Mutating a nanobody against Mini-ribonuclease 3

The target was Mini-ribonuclease 3 from Bacillota: MRTYSPITLAFVGDAVYELLVRQYIAQHMNAPANKLHLKAVERVCCTFQSQAFARIEPVLTQEEADVFRRGRNSSTQRVPKHAKPVEYRRATGVEALFGYLYLKGDNQRIEELFARMMEDEGKTDSDSAQEKDNAQSHE

The starting nanobody, numbered sequentially rather than by an antibody scheme, was: EVQLVESGGGLVQPGGSLTLSCAASGFVISVSVMAWYRQAPGKKRELVAFIKIGGSTNYMDSVKGRFTISRDNAKNSVYLQMNSLRAEDTAVYYCAAQRLLTPGLSWGQGTLVTVSS

Predicted structure:
Amino acid sequence: MRTYSPITLAFVGDAVYELLVRQYIAQHMNAPANKLHLKAVERVCCTFQSQAFARIEPVLTQEEADVFRRGRNSSTQRVPKHAKPVEYRRATGVEALFGYLYLKGDNQRIEELFARMMEDEGKTDSDSAQEKDNAQSHE
Amino acid sequence: EVQLVESGGGLVQPGGSLTLSCAASGFVISVSVMAWYRQAPGKKRELVAFIKIGGSTNYMDSVKGRFTISRDNAKNSVYLQMNSLRAEDTAVYYCAAQRLLTPGLSWGQGTLVTVSS
């Protein structure tokens, strides 16, 4: 049975996390493509992933925390110029964690952790009362 | 382990009201699109209403103004308030979920609603 490296887990997890974000945004609001893209970019950036990690850190199992740490520590080089090294490494740890959970087939745990990461977005566009008065065709 | 358990169906007269409930376990409804479907005898299953992750709702035309879908994320539960019931609303009602990363819908067993004088 192969054991995946932390780099491989983050490689898979980058795609898993981006798909989660894109699916969440698409199923959260009905909006033009450019607005969906902007919302997705906000949530896939290193800064957001690093901050949102604080919301899941207290509820990680020891196994999950170990996976995160190995992913974070595997990214010792090649930090993009526009990224803060700590945030980039934490984002890599988050991606490794989601890659791990995806490859072991633990979709419920993915949902639990992802929901918690999105929970403290605050009330952005969804707090607008105008959307309630738009009771036309499909909305 | 994923389960959707509907309840609240029954026999009701035309013009009456019912509230259907759907208790979810094994997944997180706060990041799922939740829906109610119905299937009348001899007909295809049809979408009645859905509620998006952000809370916006959609209804089939024939139930607009009469039915209200809602959810309680803390209880991991979804509801369908059905008012001004008509004979054509007679059907088995199914709770369904579109989960993240999971192809297809997760379904409940259904609850029967009979509208009859």

Every structure and binding outcome here is a computed prediction, not a measurement.

In the first step, the model suggested that p.Gly26Thr left affinity far lower than before. Gly26, in the binder's CDR1 loop, had only grazed target Gln108, yet the mutant could not be placed reliably. So faint a contact does not explain the loss; perhaps the loop needed a backbone shape that glycine adopts more easily.

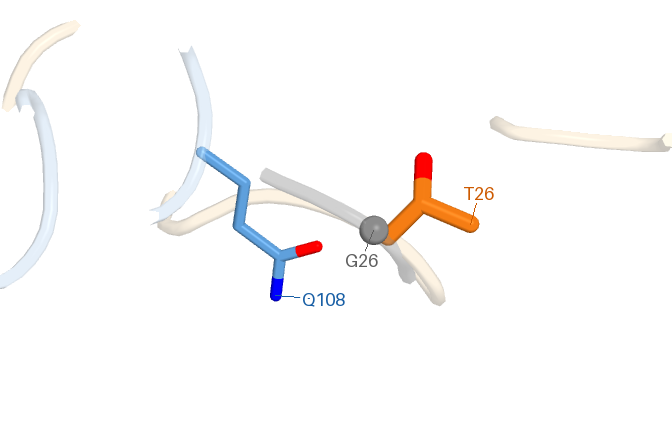
p.Gly26Thr laid onto the earlier pose near target Gln108, with the old residue gray, the new orange and the target blue. Each close-up shows one of several predicted models, with close polar atoms joined by dashes; the text goes by what most predictions agree on, which may be fewer bonds.

With p.Ile53Phe in CDR2, the binder was predicted to bind far less readily. Ile53 had rested against target Tyr24, Gln27 and His28, with a hydrogen bond between its backbone and that of Gln27. The mutant found no dependable pose, suggesting that a rigid aromatic ring was too bulky here.

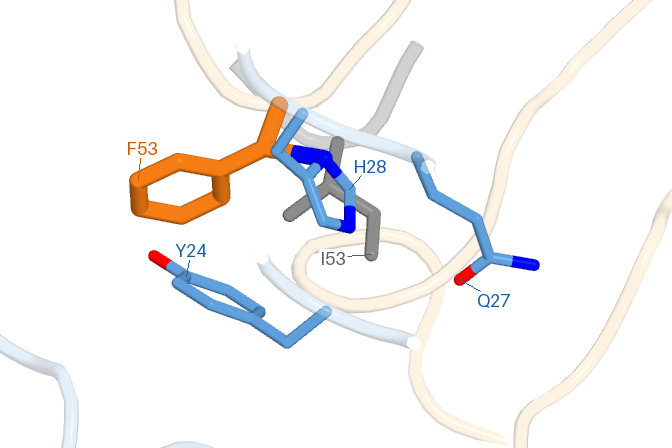
p.Ile53Phe with target Tyr24, Gln27 and His28.

The predicted outcome of p.Thr102Val in CDR3 was a gain in binding, and the mutation was kept. Both residues merely brushed target Asn107. However, binder Leu100 gained a backbone hydrogen bond to that asparagine, while binder Arg99 lost one to target Gln23. Exchanging a hydroxyl for a methyl preserves the branched shape, and may have helped by subtly resettling the loop.

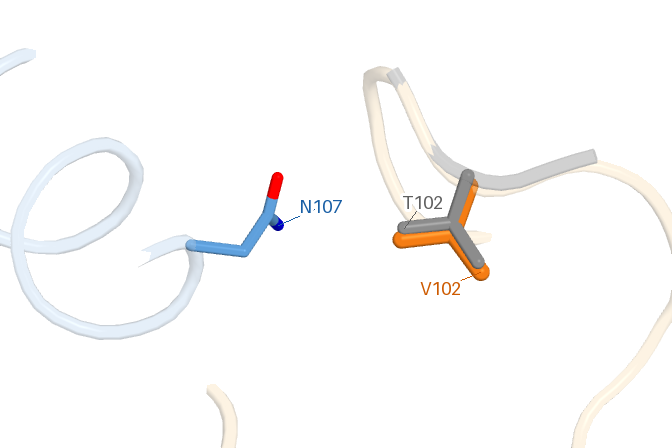
p.Thr102Val with target Asn107.

Compared with the best design so far, p.Gln98Lys in CDR3 was predicted to leave affinity about the same, and it was not kept. Neither residue made a lasting contact with the target, so the added positive charge apparently had no partner.

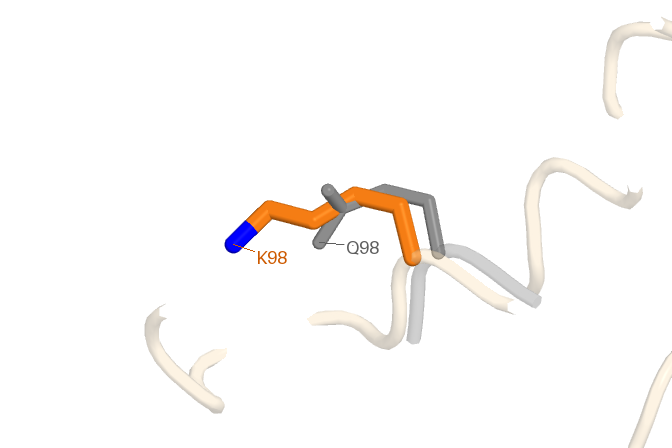
p.Gln98Lys, with no target residue close enough to draw.

Carrying p.Ser56Pro in CDR2, the binder was essentially unchanged in predicted binding, and the mutation was set aside. Ser56 had no steady partner, whereas proline skimmed target His28, Met29, Asn30 and Asp133. The backbones of binder Gly54 and target His28 also formed a hydrogen bond, without evident benefit.

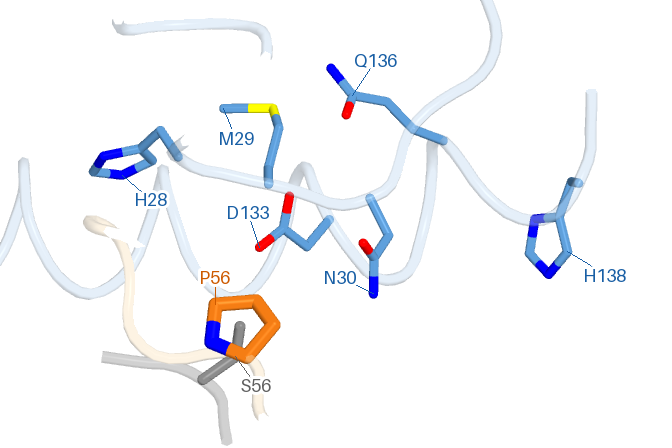
p.Ser56Pro with target His28, Met29, Asn30, Asp133, Gln136 and His138.

When edited by p.Leu100Ile in CDR3, the binder was expected to bind far less strongly. Leu100 had nestled against target Leu20, Gln23 and Phe114 while making its backbone hydrogen bond to Asn107. With isoleucine, no convincing complex emerged. Both are hydrophobic and equal in size, so branching nearer the backbone probably spoiled the fit.

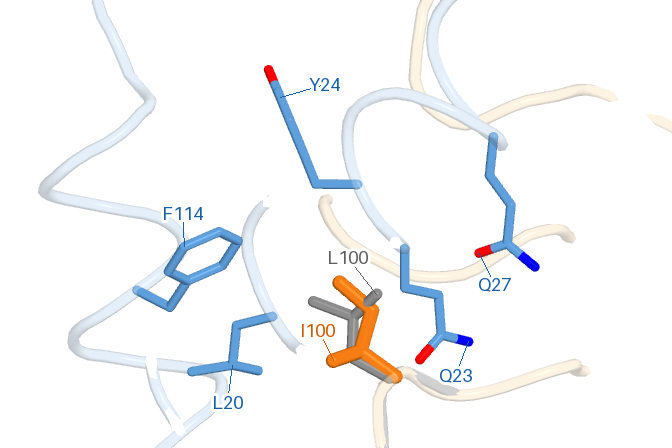
p.Leu100Ile with target Leu20, Gln23, Tyr24, Gln27 and Phe114.

The model suggested that p.Val31Arg in CDR1 lowered affinity sharply. Val31 had sat against target Tyr24, Glu111 and Ala115, and the mutant's placement was uncertain. Although arginine can pair with glutamate, its long, charged side chain probably could not fit a site that suited compact valine.

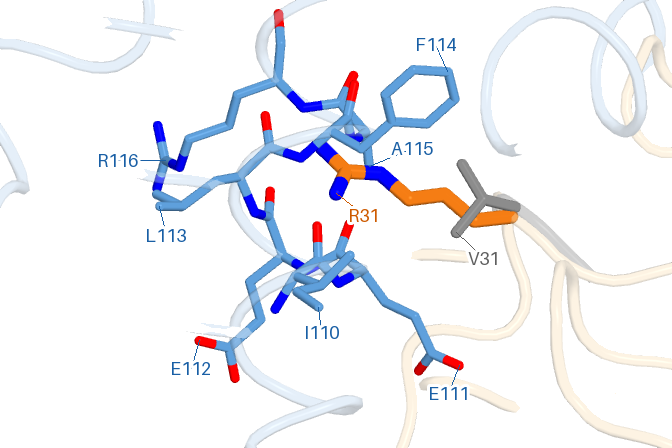
p.Val31Arg laid onto the earlier pose, with target residues Ile110 through Arg116.

With p.Ile53Ser + p.Ser56Pro + p.Gln98Lys, the binder was predicted to bind more readily, and all three joined Val102 in the best design so far. Ser53 traded isoleucine's packing against target Tyr24, Gln27 and His28 for hydrogen bonds to His28 and the Gln27 backbone. Pro56 settled against target Asn30, and Lys98 made a backbone hydrogen bond to target Gln27; neither predecessor had held a steady contact.

Nearby, binder Lys52 gained packing against target His28 and hydrogen bonds to the Ala26 and Met29 backbones, while binder Val28 and Val31 lost their hold on target Glu111. Helix ends expose backbone groups to polar partners, which may explain why this CDR2 suited the helix ending at target His28. No single mutation could be credited: two had been neutral alone, and p.Ile53Ser was never tried separately.

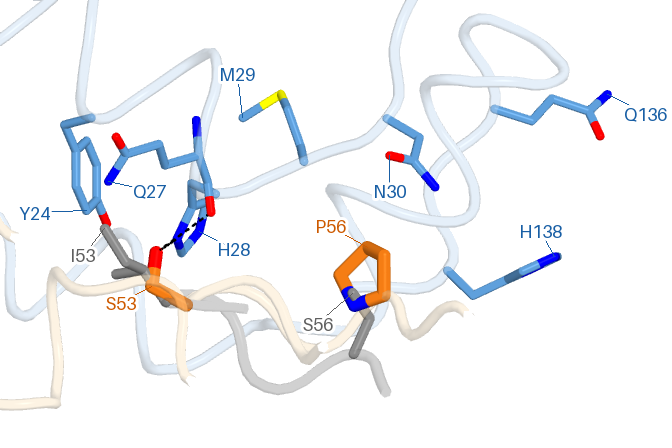
p.Ile53Ser + p.Ser56Pro with target Tyr24, Gln27, His28, Met29, Asn30, Gln136 and His138.

The computed outcome of p.Ser53Phe was a large loss of binding. Serine's hydrogen bonding to target Gln27 and His28 gave way to an unreliable pose. Phenylalanine had now fared badly in place of both isoleucine and serine, strengthening the inference that space was limited.

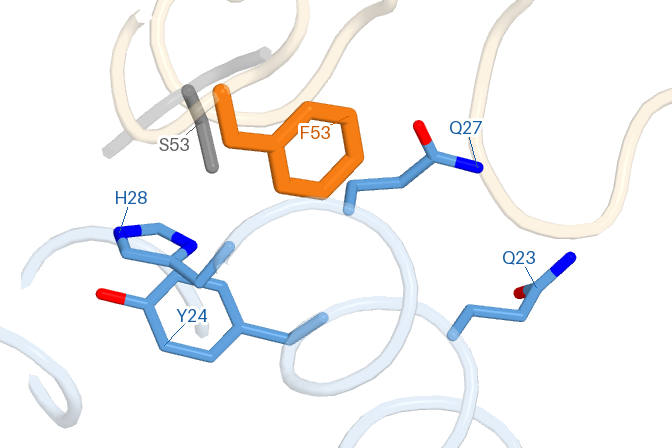
p.Ser53Phe with target Gln23, Tyr24, Gln27 and His28.

Against the best design so far, p.Val102Ala was predicted to reduce affinity greatly. Alanine lost valine's light touch on target Asn107, and binder Leu100 lost its backbone hydrogen bond there. Binder Val28 also left target Glu112, although binder Gly26 gained a backbone hydrogen bond to target Gln108. Valine may have positioned CDR3 better than either smaller alanine or polar threonine.

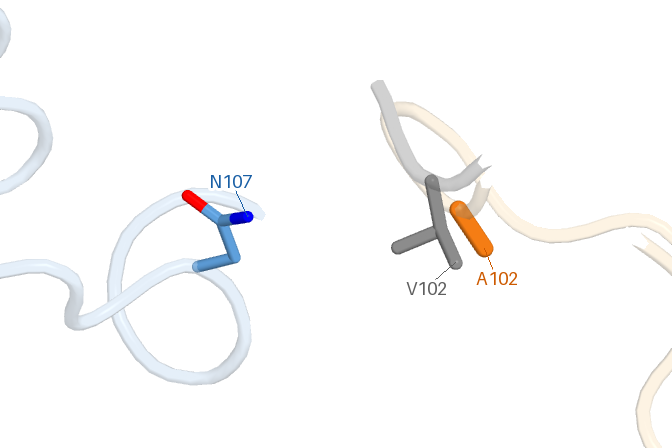
p.Val102Ala with target Asn107.

Carrying p.Ser30Val in CDR1, the binder was about unchanged in modelled binding, so serine stayed. Either residue only grazed target Ala115, probably leaving little extra hydrophobic surface to bury. Binder Val28 and Val31 regained packing against target Glu111, to no clear advantage.

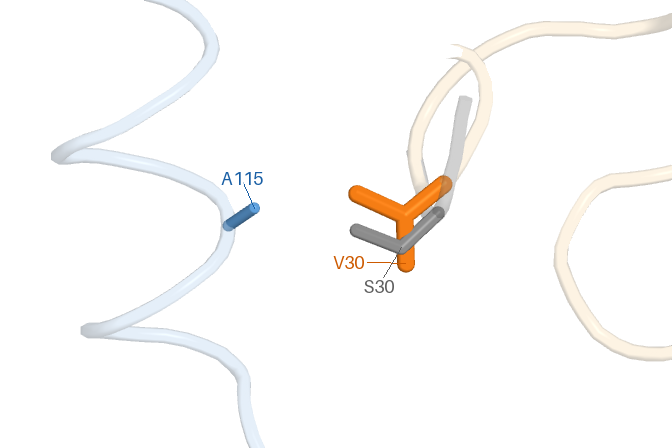
p.Ser30Val with target Ala115.

Once edited by p.Ser53Gly, the binder was expected to bind less strongly. Glycine retained the backbone pairing with target Gln27 but lost serine's side-chain hydrogen bonds to Gln27 and His28. New packing between binder Val28 and target Ala115 did not compensate. Smallness alone seemed insufficient, and the hydroxyl probably contributed.

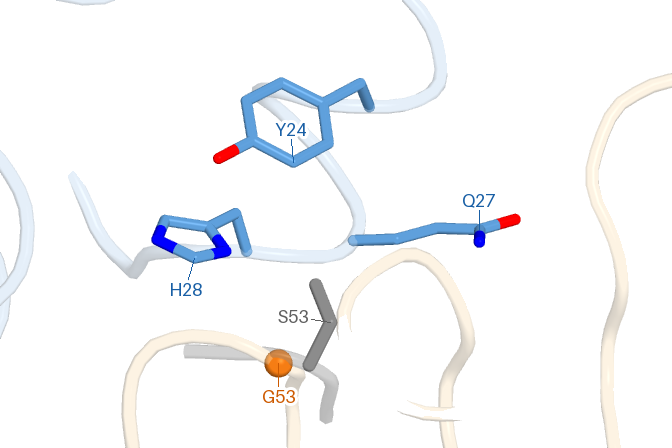
p.Ser53Gly with target Tyr24, Gln27 and His28.

The model suggested that p.Pro56Lys left affinity much lower. Pro56 had leaned on target Asn30, and with lysine no trustworthy pose was found. Since serine had been tolerated earlier, lysine's length or charge was a likelier cause than loss of the proline ring alone.

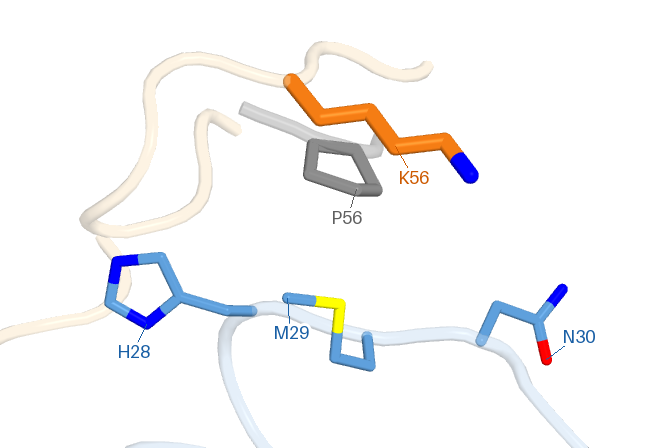
p.Pro56Lys with target His28, Met29 and Asn30.

With p.Ile29Phe in CDR1, the binder was predicted to bind more readily, and the mutation was carried forward. Neither residue touched the target consistently. Binder Val28 regained packing against target Glu111, while binder Lys98 lost its backbone hydrogen bond to target Gln27. These contacts did not clearly explain the gain; the ring may have supported the loop from within.

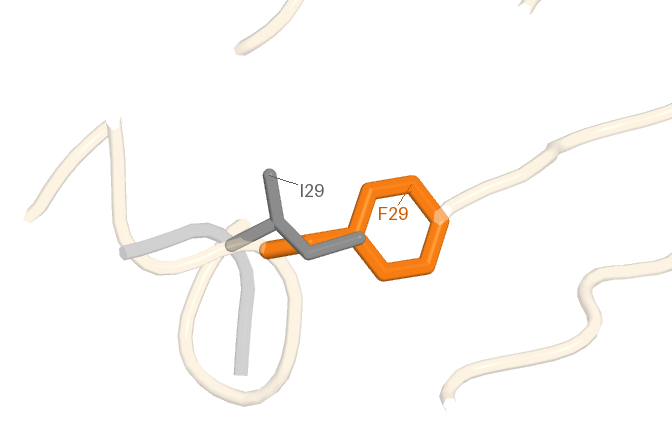
p.Ile29Phe, with no target residue near enough to show.

The predicted outcome of p.Gly54Leu in CDR2 was a severe loss of binding. Gly54 had hydrogen-bonded through its backbone to target His28, and the mutant had no well-defined placement. Such a close approach probably required glycine's small size or its unusual backbone freedom.

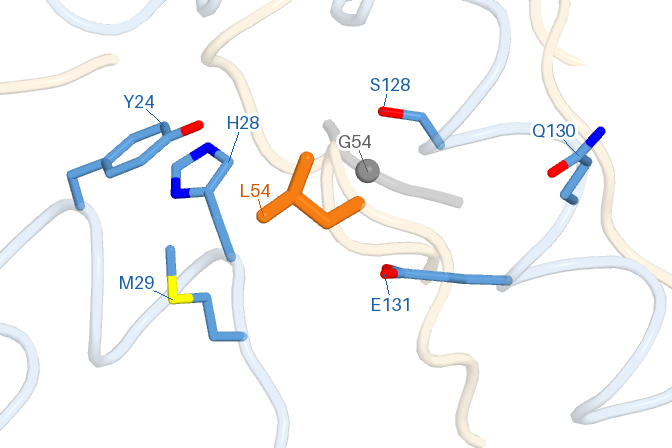
p.Gly54Leu with target Tyr24, His28, Met29, Ser128, Gln130 and Glu131.

Compared with the best design so far, p.Leu101Ile in CDR3 was predicted to roughly preserve affinity, and leucine stayed. Isoleucine kept the packing against target Leu20 and Ile110 and the backbone hydrogen bond to Gln23, but exchanged target Leu19 for Tyr102 and Asn107. Binder Lys98 regained its bond to target Gln27, while binder Leu100 lost its packing against target Leu20 and its bond to Asn107. Gains and losses apparently balanced.

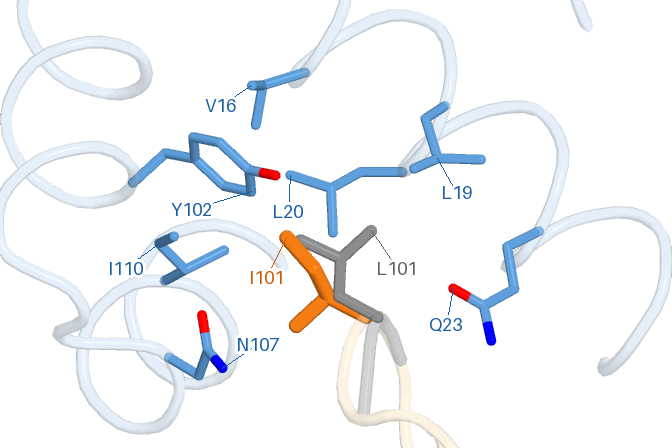
p.Leu101Ile with target Val16, Leu19, Leu20, Gln23, Tyr102, Asn107 and Ile110.

The best design overall carried p.Ile29Phe + p.Ile53Ser + p.Ser56Pro + p.Gln98Lys + p.Thr102Val, had a confidently modelled interface, and was predicted to bind far better than the start: EVQLVESGGGLVQPGGSLTLSCAASGFVFSVSVMAWYRQAPGKKRELVAFIKSGGPTNYMDSVKGRFTISRDNAKNSVYLQMNSLRAEDTAVYYCAAKRLLVPGLSWGQGTLVTVSS

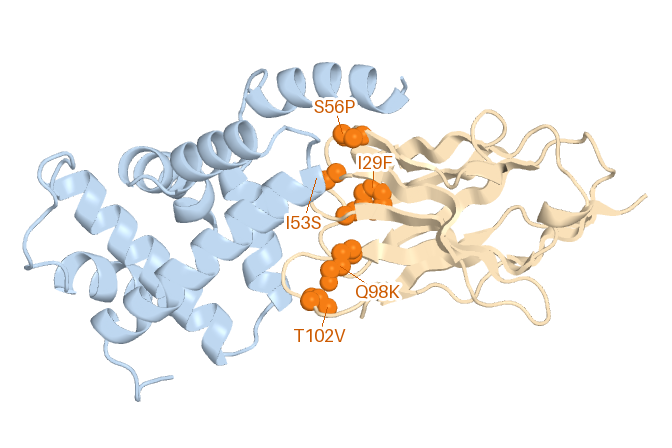
The final complex, with the target pale blue, the binder pale orange and the changed side chains as orange spheres.

Taken together, the predictions favored a hydrophobic CDR3, with binder Leu100 and Leu101 covering the helical surface around target Leu19, Leu20, Ile110 and Phe114, beside a salt bridge from binder Arg99 to target Glu111. Binder position 100 preferred leucine to isoleucine, 101 accepted either, and 102 did best with valine. In CDR2 they favored Lys52, small polar Ser53 and Gly54 hydrogen-bonding along target Ala26 to Asn30, with Pro56 alongside, an arrangement reached together with binder Lys98. In CDR1 they favored Gly26, aromatic Phe29, and compact Val31 against target Tyr24 and Ala115. They argued against threonine at binder position 26, alanine at 102, bulky side chains at 53 and 54, and long, positively charged ones at 31 and 56.